# Reading a nanobody interface on a DUF2283 protein

The nanobody covers a stretch of β-strands and neighbouring loops on a DUF2283 domain-containing protein from Adhaeribacter. This surface mixes aliphatic and aromatic side chains with polar and acidic ones.

Target sequence: MWVKYNPGWLVALLQEQLPDKVDTIEAAKQCTRGVWEKKNYIYFVSIKNPDLPGSEWQFKENLILEDADRGMVVLDILKDGRIGGIQFVSSEE

Starting nanobody: QVQLQESGGGLVQPGGSLRLSCAASGSDFSRNLLGWYRQDPGKGRELVALINSGGSTLYAGSVKGRFTISRDNAKNTVYLEMSSLKPEDTAVYYCNANGHTRDVPYASFWGQGTQVTVSS

Predicted structure:
């Protein structure tokens, strides 16, 4: 179920730590609706058939960040520049 | 089916060094986020180090400067080189792989663990 999400904390974190990642900062602003999987992962782009031809989910790279309140977080960056999802490492169980 | 197998643990004196290895089978982990965690009995797992597909790393403050994570994608293996070991580093060390399978981009896989004991 797609739910509203506020990416403000992420935009601020990226502007502070990676200000020259302009495309990633703009992608973060678009993370306003997502689906939670377990406690520790939210995705903003359909994960159907990941990395197969025609899928929206075409993985490019991870970015590892550390947030004072949320601990270590990992962004999954897609080949089209979108943020596919966020992993909250300190919330893994 | 993905399987992770740690090796290289053991008993070492304070100030000593060890190299942990984690070999993956059943899948290519070249694009995955890889990590080492450690755990004392009765406690949760503590992150030690992470390495992404591009080689960027992050370390827990308690090990920074003493431990080095690295990966060899051709061998589907992640390493933890530990130096200047202290009794506080005594724990079971677990290898972890996160991410991208054909079915889900967020799968998490764990090894069985290898014991590291630092004692006189």
């Amino acid at each position: 179920m797609w739910v509203k999400y506020n990416p403000g904390w992420l935009v601020a974190l990226l502007q502070e730590q990676l200000p020259d990642k302009v495309d990633t900062i703009e992608a973060a602003k678009q993370c306003t609706r997502g689906v939670w999987e377990k406690k520790n992962y939210i995705y903003f782009v359909s994960i159907k058939n990941p990395d197969l031809p025609g899928s929206e989910w075409q993985f490019k790279e991870n970015l590892i960040l550390e947030d004072a309140d949320r601990g270590m977080v990992v962004l999954d960056i897609l080949k089209d520049g979108r943020i596919g999802g966020i992993q909250f490492v300190s919330s893994e169980e | 089916q993905v399987q992770l197998q740690e090796s290289g643990g053991g008993l070492v004196q304070p100030g000593g060094s060890l190299r942990l290895s984690c070999a993956a089978s059943g899948s290519d982990f070249s694009r995955n986020l890889l990590g080492w965690y450690r755990q004392d009995p009765g406690k949760g797992r503590e992150l030690v180090a992470l390495i992404n597909s591009g080689g960027s790393t992050l370390y827990a403050g308690s090990v920074k400067g003493r431990f080095t994570i690295s990966r060899d994608n051709a061998k589907n293996t992640v390493y933890l080189e530990m130096s200047s070991l202290k009794p506080e580093d005594t724990a079971v060390y677990y290898c972890n792989a996160n991410g991208h399978t054909r079915d889900v981009p967020y799968a998490s896989f764990w090894g069985q663990g290898t014991q590291v004991t630092v004692s006189s």

Residues are numbered sequentially along each chain, not by an antibody scheme. All structures and binding effects here are computed, not measured in a laboratory. Each variant is made from and compared with the template, meaning the best design so far, and every replacement is in the binder.

## 1. What do R31K in CDR1 and Y106W in CDR3 do together?

Predicted binding is about the same, and the starting design remains the template. K31 gives up arginine's salt bridge to target D51. W106 loses tyrosine's hydrogen bond to target E37, but keeps its packing against E37, Y41 and I47 and adds Y43. The broader ring may offset the lost polar contacts.

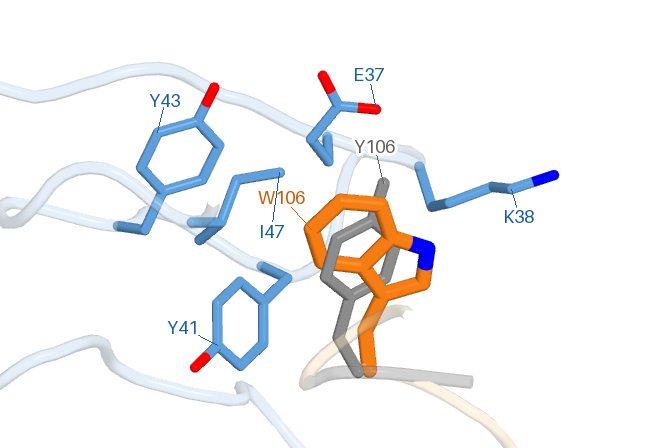
Y106W near target E37, Y41, Y43 and I47, with the old side chain gray, the new one orange and target residues blue. The close-ups each come from a single predicted structure, whose polar contacts are dashed; a bond that most other predictions lack is treated as absent in the text.

## 2. How does CDR2 respond to N52W and S53T?

The variant is predicted to bind far worse and has no reliable docked position. In the template, N52 hydrogen-bonds to the backbone of target N62 and lies against I64, while S53 makes no lasting contact. Tryptophan probably cannot fill asparagine's compact polar role, though the two replacements are not tested apart.

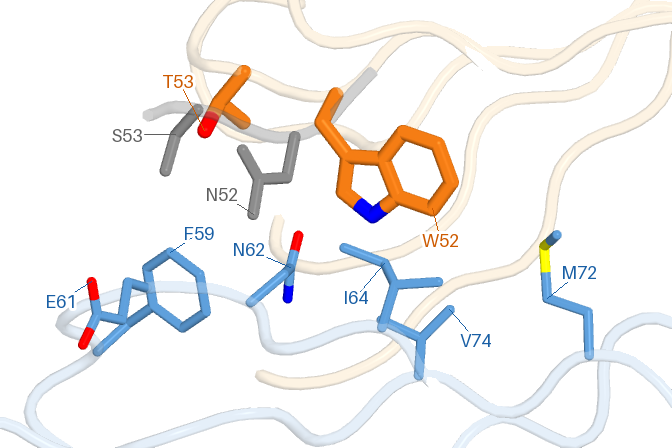
N52W and S53T near target F59, N62 and I64.

## 3. What happens with L58K in CDR2?

Predicted binding is much stronger, and this variant becomes the template. Lysine's hydrocarbon stem rests on target I64 and M72, as leucine did, and binder Y37 gains a hydrogen bond to the backbone of target V89. A positive charge may suit the nearby acidic E66, but no salt bridge from K58 appears, so the contacts do not fully explain the gain.

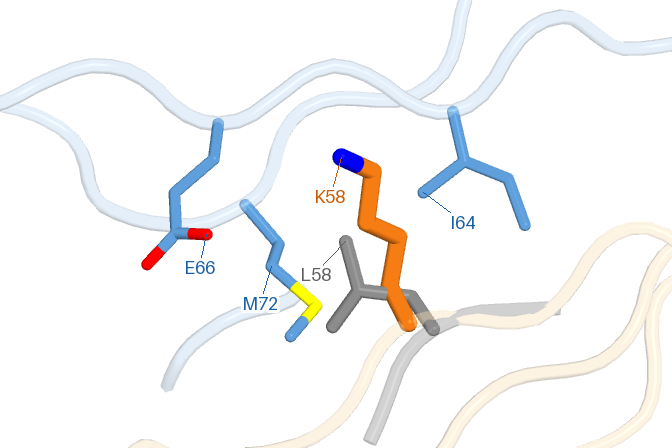
L58K beside target I64, E66 and M72.

## 4. What follows from L33V in CDR1 with L50A in CDR2?

The pair underperforms in silico and is dropped. V33 still meets target I64 and V74, but A50 keeps only M72, losing I64. The binder shifts, gaining hydrogen bonds to target N62 while its K58 leaves M72. Shorter side chains probably cover this hydrophobic patch less well.

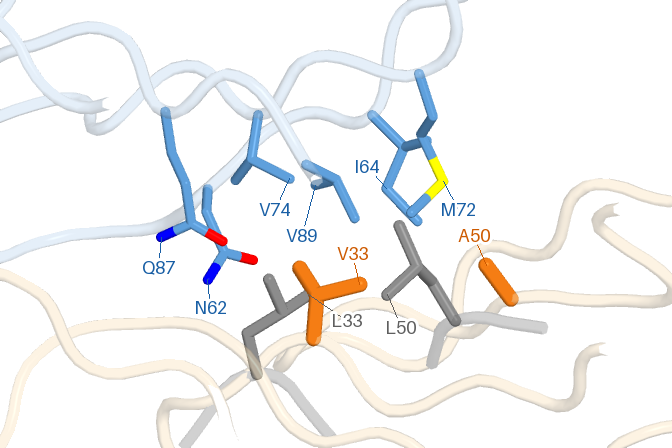
L33V and L50A near target I64, M72, V74 and V89.

## 5. How do R102S and Y106K in CDR3 fare?

This variant outperforms the template in silico, and both replacements carry forward. Position 102 only grazes target P50 with either residue. K106 keeps the packing that tyrosine has in the template, against target Y41 and Q87, and adds a salt bridge to D76 and a hydrogen bond to Q87. Binder H100 also gains a hydrogen bond to Y41. Lysine looks the likelier contributor, although this pair alone cannot show that.

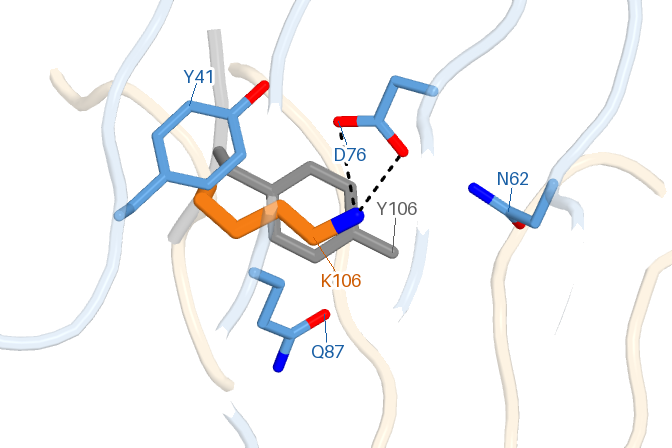
Y106K among target Y41, D76 and Q87.

## 6. What does K106Q change in CDR3?

Predicted binding is weaker, so lysine stays. Glutamine still lies against target Y41 but loses the salt bridge to D76 and the contacts with Q87, and binder H100 lets go of Y41. This single replacement suggests that a long, positive side chain suits the site better than a neutral polar one.

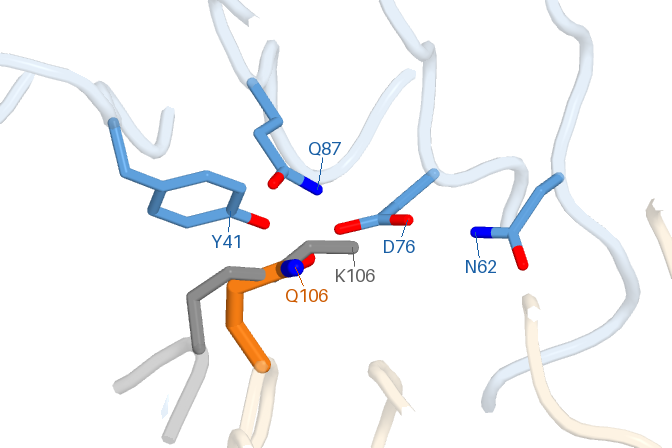
K106Q among target Y41, D76 and Q87.

## 7. What comes of Y59F in CDR2 with N98W in CDR3?

The variant is predicted to bind much worse and is set aside. Position 59 barely reaches the target with either ring. W98 presses against target Q87 without the hydrogen bond asparagine made, and binder H100 loses target Y41 and W57. The bulky indole may displace CDR3, but Y59F could share the blame.

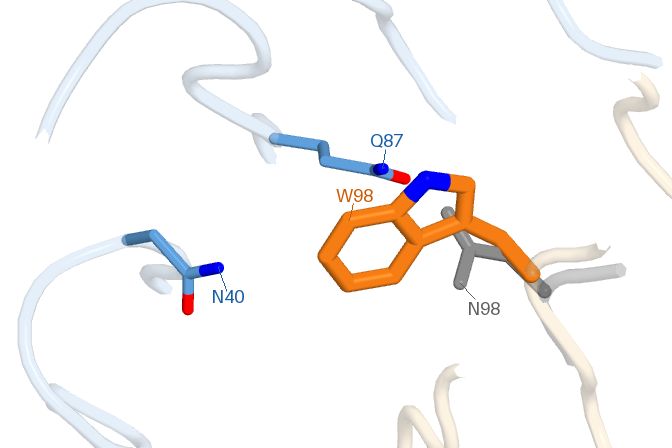
N98W beside target N40 and Q87.

## 8. What does L50A do by itself in CDR2?

Predicted binding is far weaker, with no dependable pose, and leucine is kept. L50 rests on target I64, and alanine's methyl group probably leaves a gap there. The penalty is milder in variant 4, but that has a different template and also carries L33V.

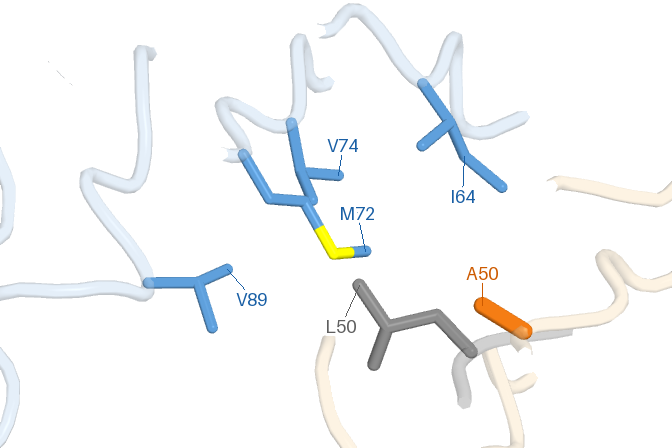
L50A near target I64, M72, V74 and V89.

## 9. How do G54R in CDR2 and S108E in CDR3 compare with the template?

They perform about equally in silico, and the template stands. Neither original residue has a steady target contact. R54 forms a salt bridge with target E61 but also approaches the like-charged K60, while E108 only brushes Q87. Binder N98 and H100 lose their hydrogen bonds to target Q87 and Y41, so gains and losses may cancel.

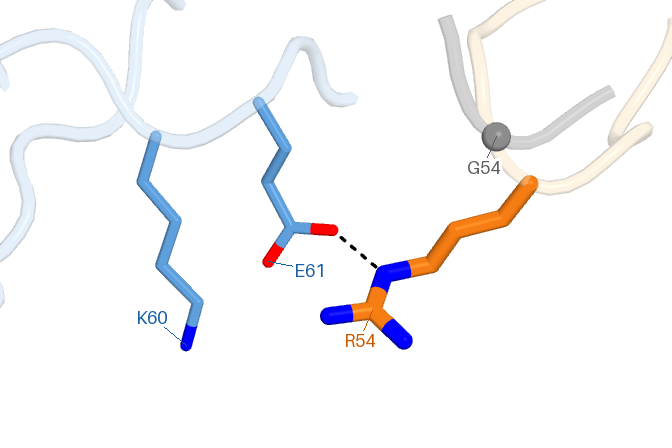
G54R beside target K60 and E61.

## 10. What is the effect of L50I in CDR2?

The variant is predicted to bind far worse and is not kept. Isoleucine retains the contact with target I64 and adds M72, so the contacts do not explain the drop. Its branch sits closer to the backbone than leucine's, which may make for a poorer fit despite equal size.

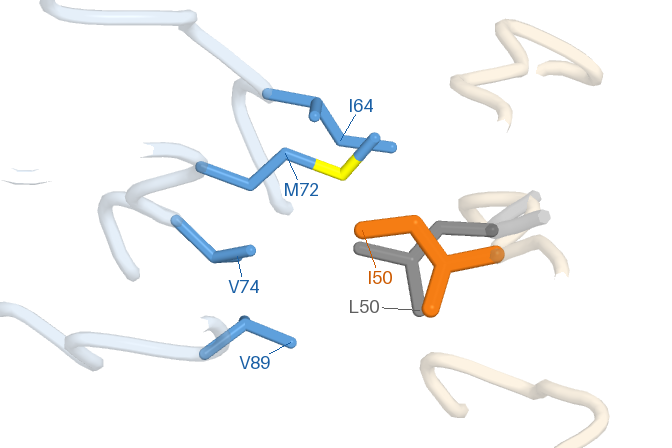
L50I near target I64, M72, V74 and V89.

## 11. What does K58W do in CDR2?

It underperforms by a wide margin in silico, leaving lysine in place. Tryptophan hydrogen-bonds to target E66 and keeps M72 but loses I64. Framework residues Y37 and L47 both come off target V89, with L47 now meeting target S91. A rigid, uncharged ring seems to suit this spot less well than a flexible, positive chain.

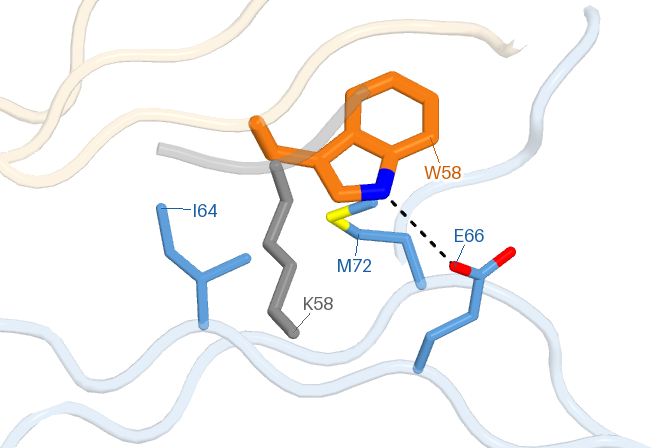
K58W beside target I64, E66 and M72.

## 12. What results from R31D in CDR1 with S56R in CDR2?

Predicted binding is much weaker, and neither replacement is retained. In this template, R31 lies against target F59 and hydrogen-bonds to its backbone, whereas D31 scarcely reaches it. Position 56 only skims target I64 before and after. The pose shifts, and binder N98 and H100 lose their hydrogen bonds. A short, negative residue near target D51 is a plausible cause, though S56R is not excluded.

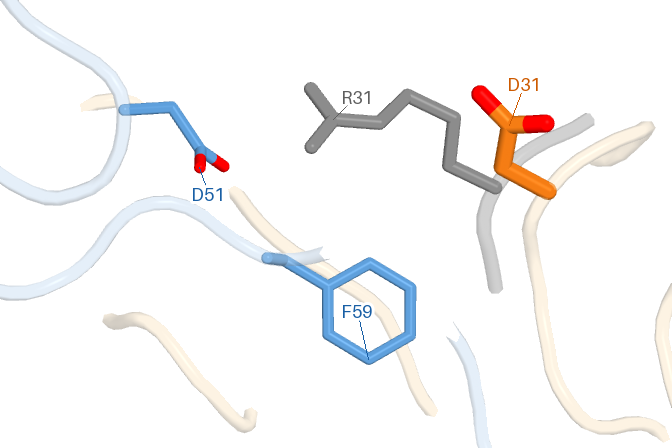
R31D near target D51 and F59.

## 13. How does CDR1 take L33P?

The variant is predicted to bind far worse, so leucine remains. L33 nestles against target N62, I64 and V74, while proline loses I64 and only grazes N62, V74 and Q87. New hydrogen bonds from binder S53 to target N62 do not compensate. Proline probably lacks the reach, and may also strain the backbone.

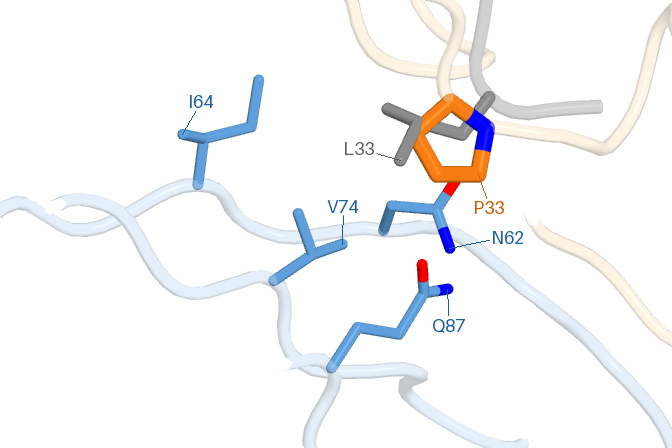
L33P near target N62, I64, V74 and Q87.

## 14. What happens with H100D in CDR3?

Predicted binding is weaker, and histidine is kept. H100 hydrogen-bonds to target Y41 and sits against Y41, P50 and W57. Aspartate instead hydrogen-bonds to W57 and touches F59, but brings a negative charge close to target D51. Repulsion and lost ring packing may both contribute.

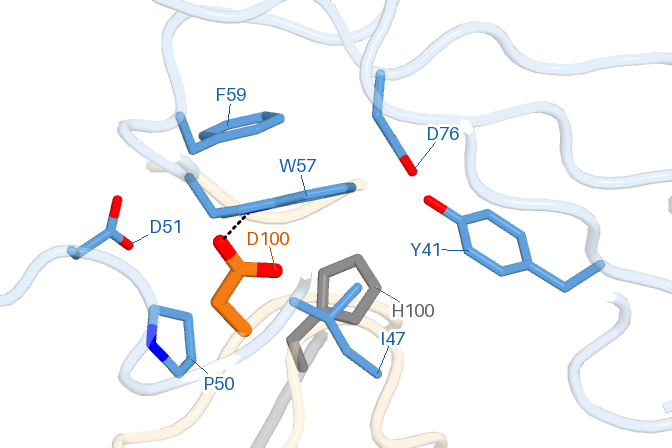
H100D among target Y41, P50, D51, W57 and F59.

## 15. What does L33W do in CDR1?

This variant greatly underperforms in silico and is discarded. It has no trustworthy pose from which to read new contacts. Tryptophan is hydrophobic, but probably too large for the space leucine fills against target N62, I64 and V74.

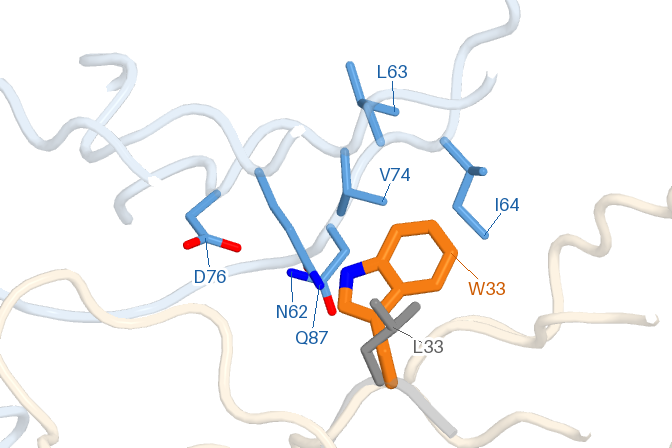
L33W laid onto the template's pose, near target N62, I64 and V74.

## 16. What follows from L33E in CDR1 with N98G in CDR3?

The pair is predicted to bind far worse, with no settled pose, and the template is unchanged. Glutamate would put a charge against hydrophobic target I64 and V74, and glycine has no side chain to replace asparagine's hydrogen bond to Q87. Either could account for the result.

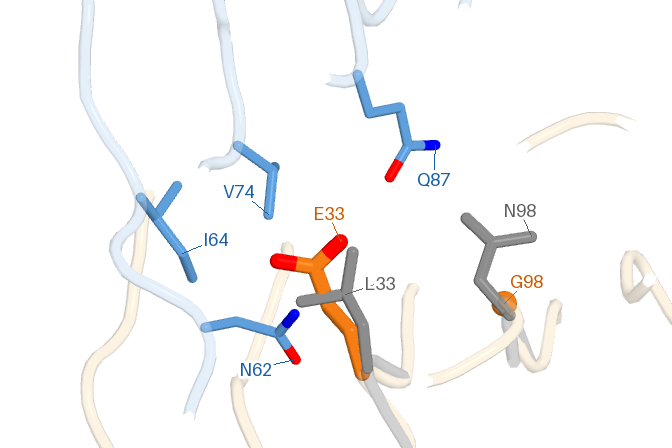
L33E and N98G laid onto the template's pose, near target N62, I64, V74 and Q87.

## What this target asks of a binder

The best design is variant 5, carrying L58K, R102S and Y106K. Its modelled interface is confident, and its predicted binding is much stronger than that of the starting design.

Final nanobody: QVQLQESGGGLVQPGGSLRLSCAASGSDFSRNLLGWYRQDPGKGRELVALINSGGSTKYAGSVKGRFTISRDNAKNTVYLEMSSLKPEDTAVYYCNANGHTSDVPKASFWGQGTQVTVSS

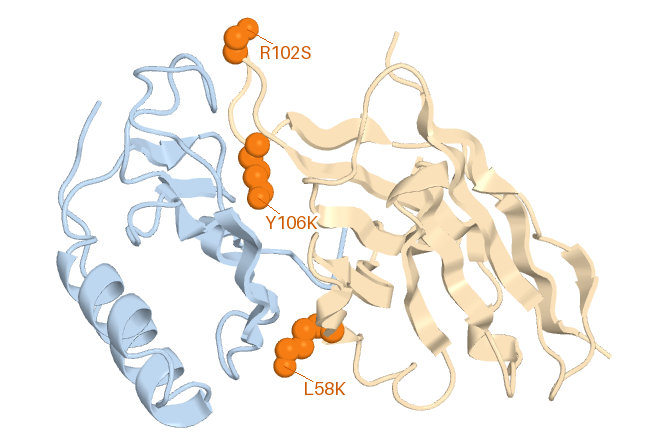
The final complex, with the target pale blue, the binder pale orange and side chains that differ from the start as orange spheres.

The predictions favor closely fitted aliphatic side chains over target I64, M72 and V74. Leucine does best among the residues tried at binder positions 33 and 50, and lysine at 58 offers a hydrocarbon stem with a charged tip. Framework Y37 and L47 cover target V89, and binder K64 pairs with target E66, though these positions are untested.

In CDR3, the predictions favor lysine at 106 to meet target D76 and Q87, and histidine over aspartate at 100, against Y41, P50 and W57. Asparagines at binder 52 and 98 and arginine at 31 hydrogen-bond to the target and appear worth keeping, although they are only ever replaced in pairs with other changes.

The predictions argue against shrinking, enlarging or reshaping the two leucines, placing tryptophan at 33 or 58 and probably at 52 or 98, and bringing acidic residues near target D51. An added hydrogen bond or salt bridge is not enough by itself to strengthen predicted binding when existing contacts are lost.